# Ranking minibinder variants against holo-[acyl-carrier-protein] synthase

The target is holo-[acyl-carrier-protein] synthase from Synergistota.

Target sequence: MYNVSRFTKDIPSLGAHMITGVGIDLCRISRIAECLSRPGFEEKVFAERERIYAKNMKNPAQHFAASFAAKEAFAKAGGWGIGKVGLKNVWLERTPTGPVIFLEDPARLLVESTGAKKVHVSLSHDGDNVVAIVLLEGGSQNVSL

Starting binder: MTKEEKENVKAVAKAVVLFLKYAEEDSEIVKTEEGRKQIFSIFLKAAKRDLGKLYEAFLKQLEKEMQ

Computed backbone of the complex, before any changes:
């Protein structure tokens, strides 16, 4: 039996080395659909791979909303603001095992500056809403290159 | 709360449950009690920051979604 209130009251701050940030963003599909009707919006906001994926789906606006929410959640996770990150420097890929975030510089460098080694993303759809959760995870110093 | 706000709270709570399930199955962090506490603490801080006035309603809904 889990009691959410107990988790919220007594959670220590120990172990912060493992999680360096979390971001949450909710994006309305209908709002993105409205924005997509404006010339230039799609090209300015989304990476080419995001655009190709979304346009091959039955409900492109839903998938564009997912991509947008992921970018915003990412920026929140680091405390950077989306302008510093750059909208196209963070893009959402869909894989057989789930969504992943890909990064270009300077977004990759921003993640490294927090000590994070991994970026996790989770997406959920409910009605007109898409929710993205991004987690920045610090790793051991044993990460090979 | 408005109808839209209730939908938002439910959507976020469902997303949290999915995220915790993913983390439990695939992340070395959540396999320890300390890791689970850390993720939950940081997540709730982020939720408080990002949900504003809806945070308390979110907590109640999250409890319902987790059973």
């Amino acid at each position: 039996m889990y009691n959410v209130s107990r988790f919220t009251k007594d959670i220590p701050s120990l172990g912060a080395h493992m999680i360096t940030g979390v971001g949450i963003d909710l994006c309305r599909i209908s709002r993105i659909a409205e924005c997509l009707s404006r010339p230039g919006f799609e090209e300015k906001v989304f990476a080419e791979r995001e655009r190709i994926y979304a346009k091959n789906m039955k409900n492109p606006a839903q998938h564009f909303a997912a991509s947008f929410a992921a970018k915003e959640a990412f920026a929140k996770a680091g405390g950077w603001g989306i302008g510093k990150v750059g909208l196209k420097n963070v893009w959402l890929e869909r894989t057989p095992t789930g969504p992943v975030i890909f990064l270009e510089d300077p977004a990759r460098l921003l993640v490294e500056s927090t000590g994070a080694k991994k970026v996790h993303v989770s997406l959920s759809h409910d009605g007109d809403n898409v929710v993205a959760i991004v987690l920045l995870e610090g790793g051991s110093q044993n990460v090979s290159l | 709360m408005t109808k839209e706000e209730k939908e938002n709270v439910k959507a976020v709570a469902k997303a949290v449950v999915l995220f915790l399930k993913y983390a439990e199955e695939d992340s070395e962090i959540v396999k320890t009690e300390e890791g689970r506490k850390q993720i939950f603490s940081i997540f709730l801080k982020a939720a408080k920051r990002d949900l504003g006035k809806l945070y308390e309603a979110f907590l109640k809904q999250l409890e319902k979604e987790m059973q």

All structures and binding outcomes here are computed predictions, and none has been measured in an experiment.

## 1. What does A11->Y do in the binder's first helix?

It ranks worse than the starting design, which remains the baseline. The small A11 only grazes the target's S124, D126, N129 and V131. With tyrosine there, the binder cannot be placed reliably, possibly because a ring needs more room than these strands leave.

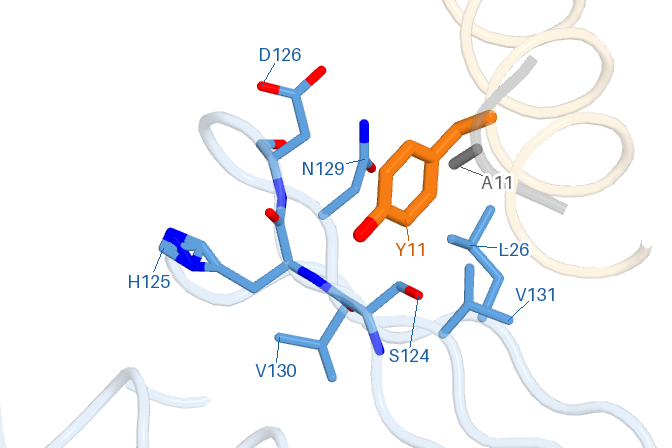
A11->Y, with the old side chain gray, the new one orange, and target residues including S124, D126, N129 and V131 blue. In every panel, a dashed line is a polar contact in that particular model; the text goes by what most predictions agree on, which may be fewer bonds.

## 2. How does I42->Q fare in the second helix?

This replacement is expected to help, and the variant becomes the baseline. Both side chains rest against the target's I19 and V22, so the contacts do not explain the gain. Glutamine may suit the spot because its carbon stem can cover those residues while its amide meets water.

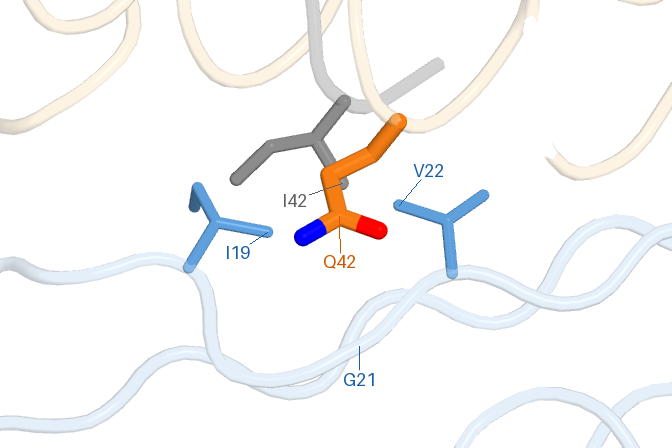
I42->Q beside target residues I19, G21 and V22.

## 3. What about F43->R, one position along?

The variant ranks far worse and is dropped. F43 lies against the target's V22, I24 and I133, a hydrophobic patch on the strands. Arginine leaves the binder's position uncertain. A likely reason is that it puts a charge on a surface with nothing to balance it.

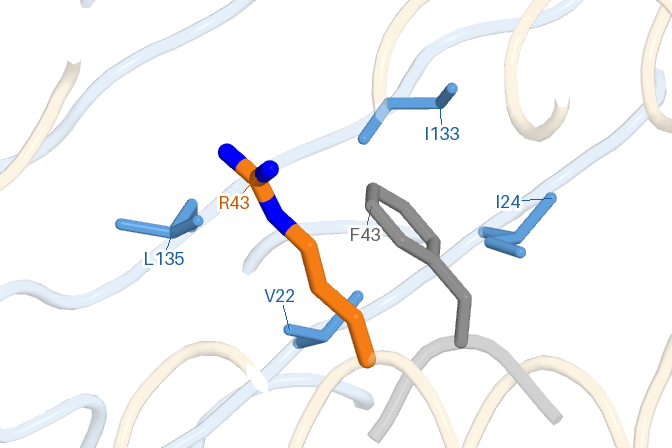
F43->R laid onto the earlier design's pose, with target residues V22, I24, I133 and L135.

## 4. What happens with F19->H/A46->W?

Together they are expected to hurt, so the baseline stands. F19, in the first helix, covers the target's H120, S122, I133 and L135, while A46, in the second, meets the target's I24. The variant yields no dependable arrangement of the complex. Histidine's polarity or tryptophan's bulk could be responsible, but the pair does not separate them.

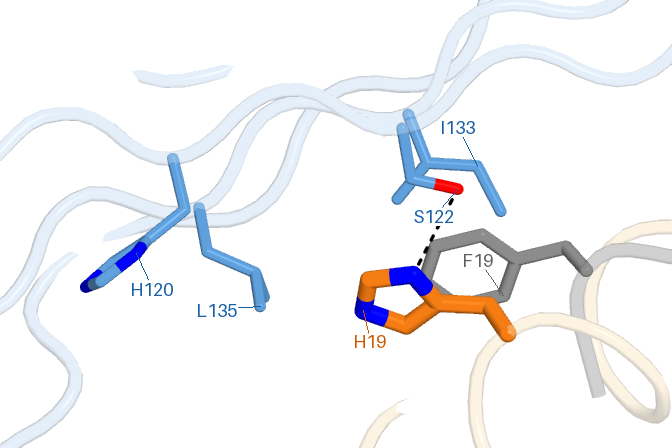
F19->H among target residues H120, S122, I133 and L135.

## 5. Does I39->L matter in the second helix?

Yes, it ranks better and is carried forward. Like isoleucine, leucine nestles against the target's I19 and L135. Elsewhere, the binder's R49 gains a hydrogen bond to the backbone of the target's K76. Moving the side chain's branch point outward may ease the fit, and leucine generally suits helices better.

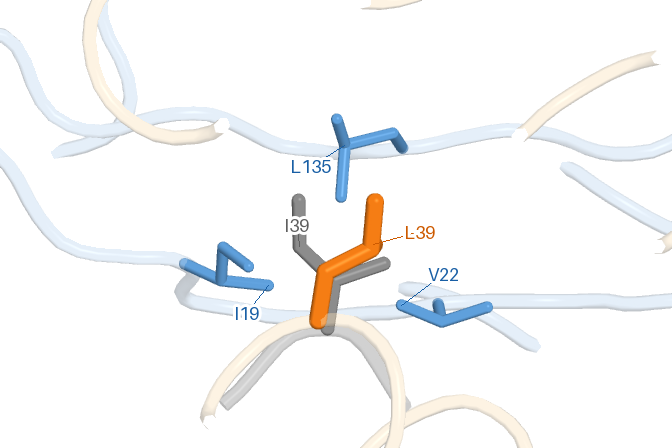
I39->L with target residues I19, V22 and L135.

## 6. How does D50->V compare, later in that helix?

It ranks worse and is not kept. D50 forms a hydrogen bond to the backbone of the target's I24 and leans on the target's K76. Valine trades these for nonpolar contact with I24. The binder's I29 also loses contact with the target's M18, and the binder's R49 loses its hydrogen bond to the target's V22 backbone. This short side chain may add too little to repay those losses.

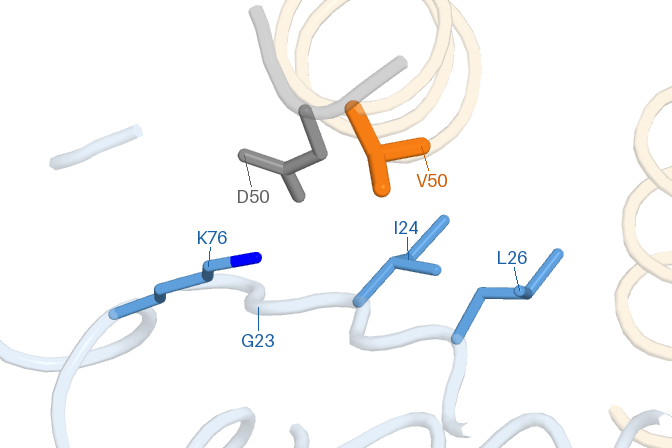
D50->V near target residues G23, I24, L26 and K76.

## 7. What comes of D26->I/A47->K?

The pair is expected to hurt badly, and neither replacement is retained. In the baseline, D26 of the first helix brushes the target's K118 and H120, and A47 of the second only just reaches the target's I24. The variant has no trustworthy placement. Such light contacts do not explain so large a drop or show which replacement causes it.

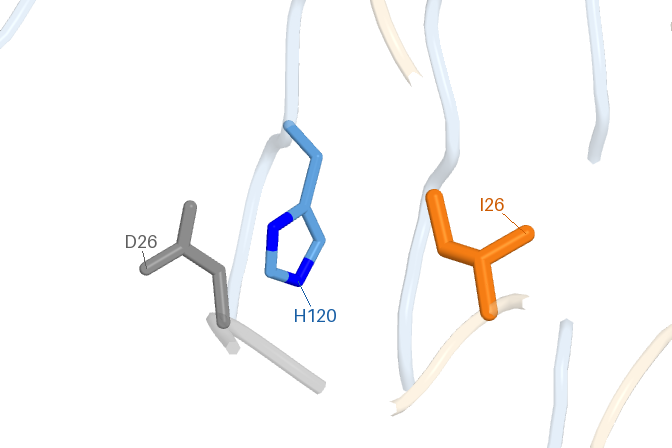
D26->I laid onto the earlier design's pose, beside the target's H120.

## 8. What comes of D26->N/D50->L?

This variant ranks far better and becomes the baseline. N26 stays in marginal contact with the target's K118 and H120. L50 gives up aspartate's hydrogen bond and instead sits against the target's I24.

Along the first helix, E7 gains a salt bridge with the target's R28, and K14 and L18 settle against the target's D126 and S124, respectively. The binder's E28 and I29 lose contact with the target's H17, as does the binder's Q38 with the target's I19.

Leucine reaches farther than valine and may cover I24 more effectively. However, the replacements come together, each removing a negative charge, so neither can take the credit alone.

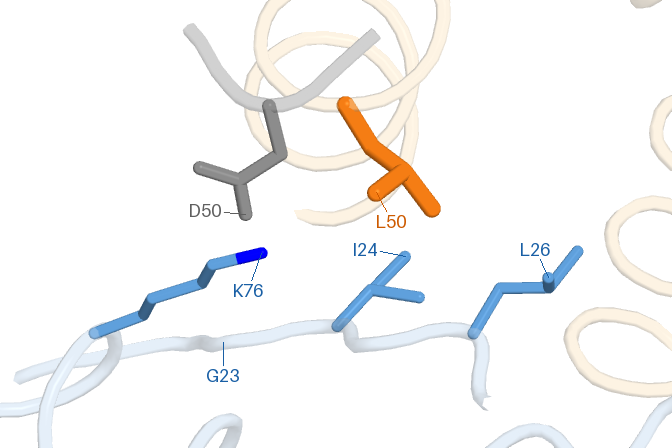
D50->L near target residues G23, I24, L26 and K76.

## 9. How does a larger ring, F19->W, perform?

It ranks far worse, so F19 stays. Tryptophan meets the same target residues as phenylalanine: H120, S122, I133 and L135. The contacts therefore leave the result unexplained, though the double ring may be too broad to sit comfortably among them.

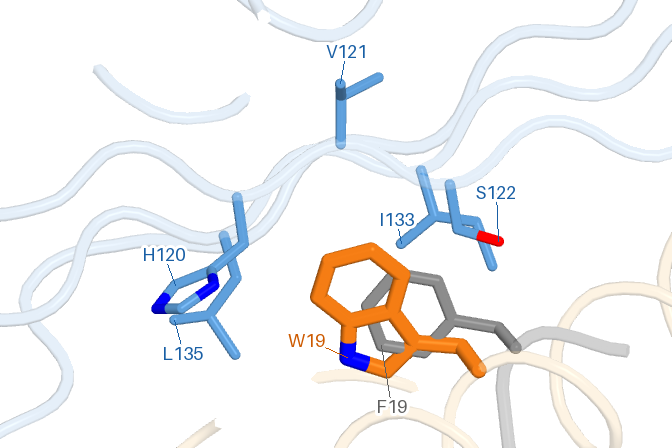
F19->W among target residues H120, S122, I133 and L135.

## 10. What is the effect of K10->R/A57->D?

The ranking is about the same, and the baseline is kept. In the first helix, K10 skims the target's D126, whereas R10 forms a salt bridge with it. Position 57, in the third helix, has no lasting contact with the target before or after. The added salt bridge brings no evident predicted benefit in this pairing.

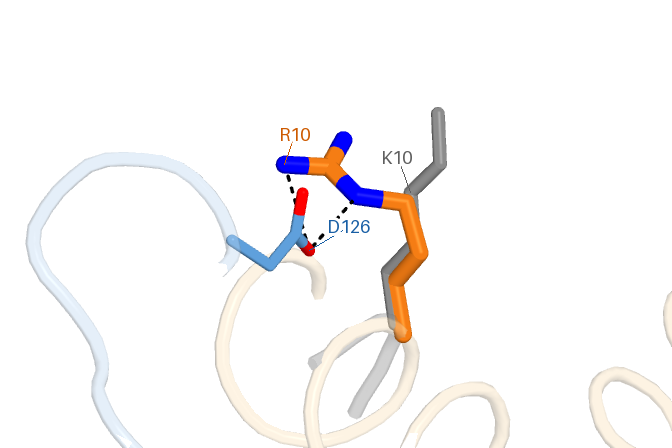
K10->R beside the target's D126.

## 11. Where does Y22->I, in the first helix, rank?

It ranks far worse and is set aside. Y22 both lies against the target's H120 and forms a hydrogen bond with it. Isoleucine does neither and only grazes the target's S122. The binder's K14 also loses its packing against the target's D126, and the binder's E28 its backbone hydrogen bond to the target's E137, although the binder's Q38 gains contacts with the target's I19. Tyrosine's reach and hydroxyl group probably help secure this part of the helix.

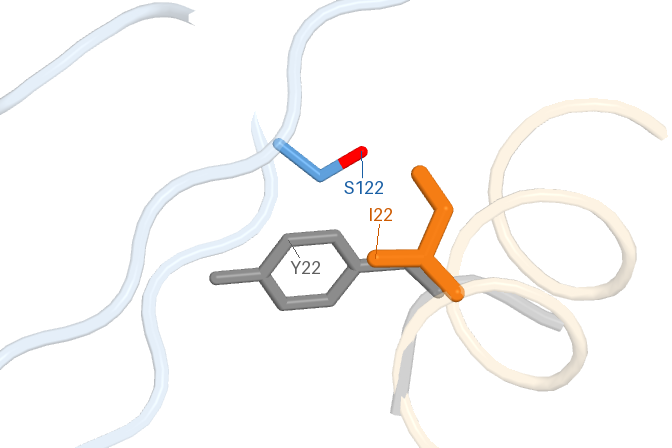
Y22->I beside the target's S122, with the old binder laid onto the new pose.

## 12. What does A46->Y change?

It leaves the ranking about level and is not adopted. A46 touches only the target's I24, while tyrosine spreads across V22, G23, I24 and K76. The binder's I29 picks up the target's H17, but the binder's Q42 loses the target's V22. There appears to be room for a ring here, though it may partly take over surface that a neighbour already covers.

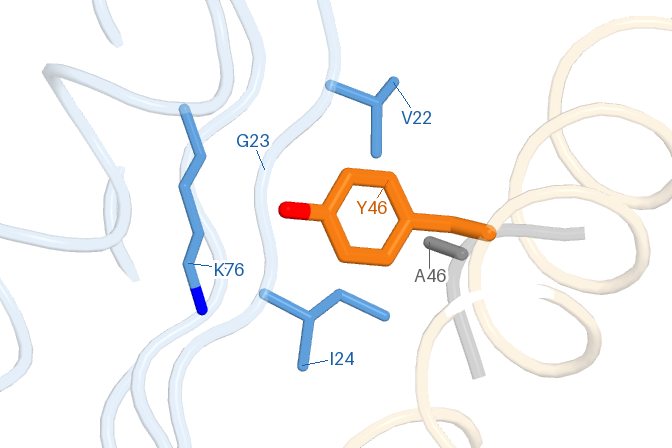
A46->Y with target residues V22, G23, I24 and K76.

## 13. How does I29->N/L39->Y fare?

The combination is expected to hurt, leaving the baseline in place. I29, in the binder's loop, contacts the target's M18, I19, L135 and E137. Asparagine loses I19 and L135 but forms hydrogen bonds with E137 and the backbones of M18 and G138. Y39 keeps leucine's partners and adds the target's V22.

Nearby binder residues gain contacts with the target's M18, while the first helix loses its E7 salt bridge and the packing of K14 and L18. New bonds around the loop may come at the expense of fit elsewhere, but neither replacement can be singled out.

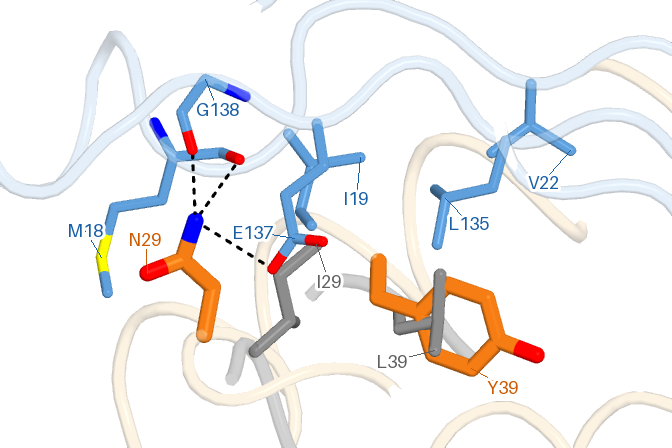
I29->N/L39->Y with target residues M18, I19, V22, L135, E137 and G138.

## 14. What follows from F19->L?

Leucine is expected to hurt greatly, and the variant is discarded. It keeps contact with the target's S122 and I133 but loses H120 and L135. The binder's K14 and L18 lose packing too, and its I29 parts from the target's L135, despite new binder contacts at the target's H17 and I19. Leucine seems too short to span this site.

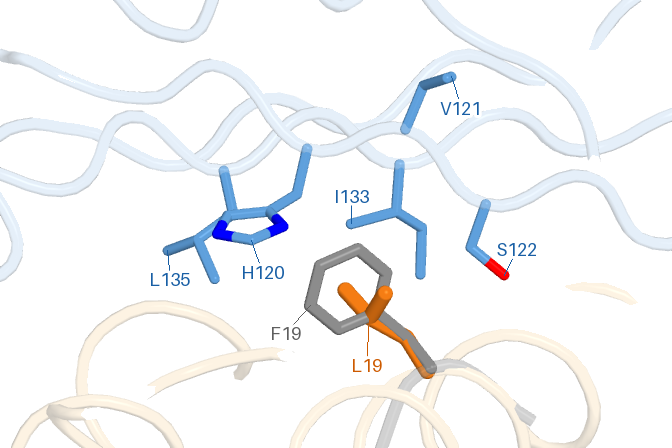
F19->L among target residues H120, S122, I133 and L135.

## 15. Does E4->I matter, early in the first helix?

It makes little difference to the ranking, and E4 stays. Glutamate lies alongside the target's R28 and forms a salt bridge with it, whereas isoleucine hardly reaches it. That bridge may be dispensable because the binder's E7 also pairs with R28.

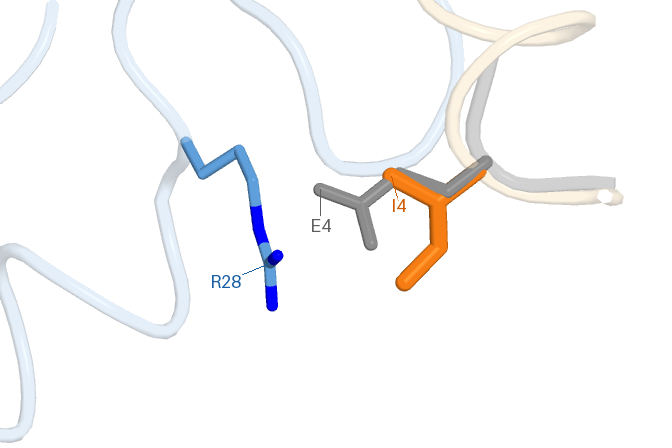
E4->I beside the target's R28.

## 16. What does A15->F do in the middle of that helix?

The variant ranks far worse and is not carried forward. A15 rests on the target's V131. Phenylalanine contacts the target's S122, L123, S124, V131, A132 and I133, and the binder shifts. Its second helix gains contacts through Q38 and F43, while its first loses the E7 salt bridge and the packing of A11 and K14. The ring probably acts as a wedge, gaining contacts of its own while displacing the helix.

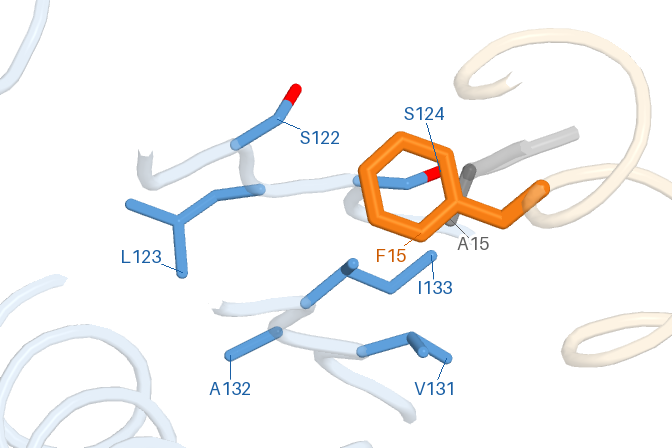
A15->F against target residues S122, L123, S124, V131, A132 and I133.

## 17. How does F19->M compare?

It ranks about the same, so the baseline keeps F19. Methionine preserves the contacts with the target's H120, S122, I133 and L135, and the binder's E28 and I29 gain contact with the target's H17. Its long, flexible, nonpolar chain may provide the reach that leucine lacks without tryptophan's bulk.

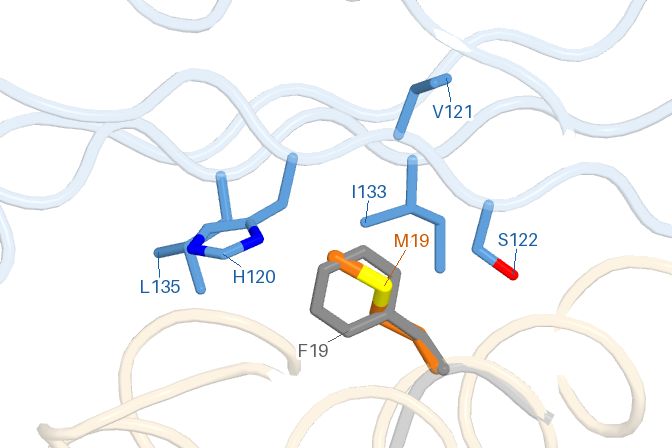
F19->M among target residues H120, S122, I133 and L135.

## The best design and what this target wants

The best design is variant 8, which carries D26->N/I39->L/I42->Q/D50->L relative to the start. It ranks far better than the starting binder, and its interface is predicted with confidence.

Final binder: MTKEEKENVKAVAKAVVLFLKYAEENSEIVKTEEGRKQLFSQFLKAAKRLLGKLYEAFLKQLEKEMQ

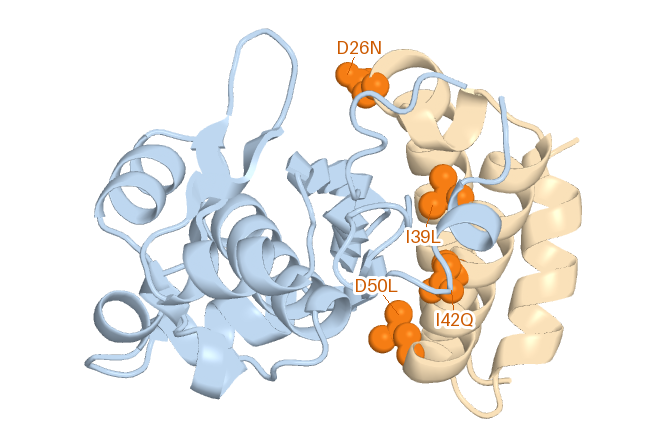
The whole final complex, with the target pale blue, the binder pale orange and the side chains that differ from the start as orange spheres.

The predictions favor a first helix lying close to the target's strands, with small side chains at binder positions 11 and 15. Position 19 does best with a nonpolar side chain spanning the target's H120, S122, I133 and L135, either phenylalanine or methionine. At position 22, tyrosine supplies both a ring and a hydrogen bond for the target's H120.

In the loop and second helix, the predictions favor I29, L39 and F43 over the hydrophobic surface formed by the target's I19, V22, I133 and L135, with glutamine at binder position 42. Leucine at 50 is favored in combination with asparagine at 26. Binder positions 4 and 46 tolerate isoleucine and tyrosine, respectively, and K10->R/A57->D is also about neutral.

The predictions argue against aromatic rings at 11 or 15, leucine or tryptophan at 19, isoleucine at 22, arginine at 43 and valine at 50. They also disfavor F19->H/A46->W, D26->I/A47->K and I29->N/L39->Y as pairs. Across these variants, a side chain that fits its site appears to matter more for predicted binding than one that simply adds contacts.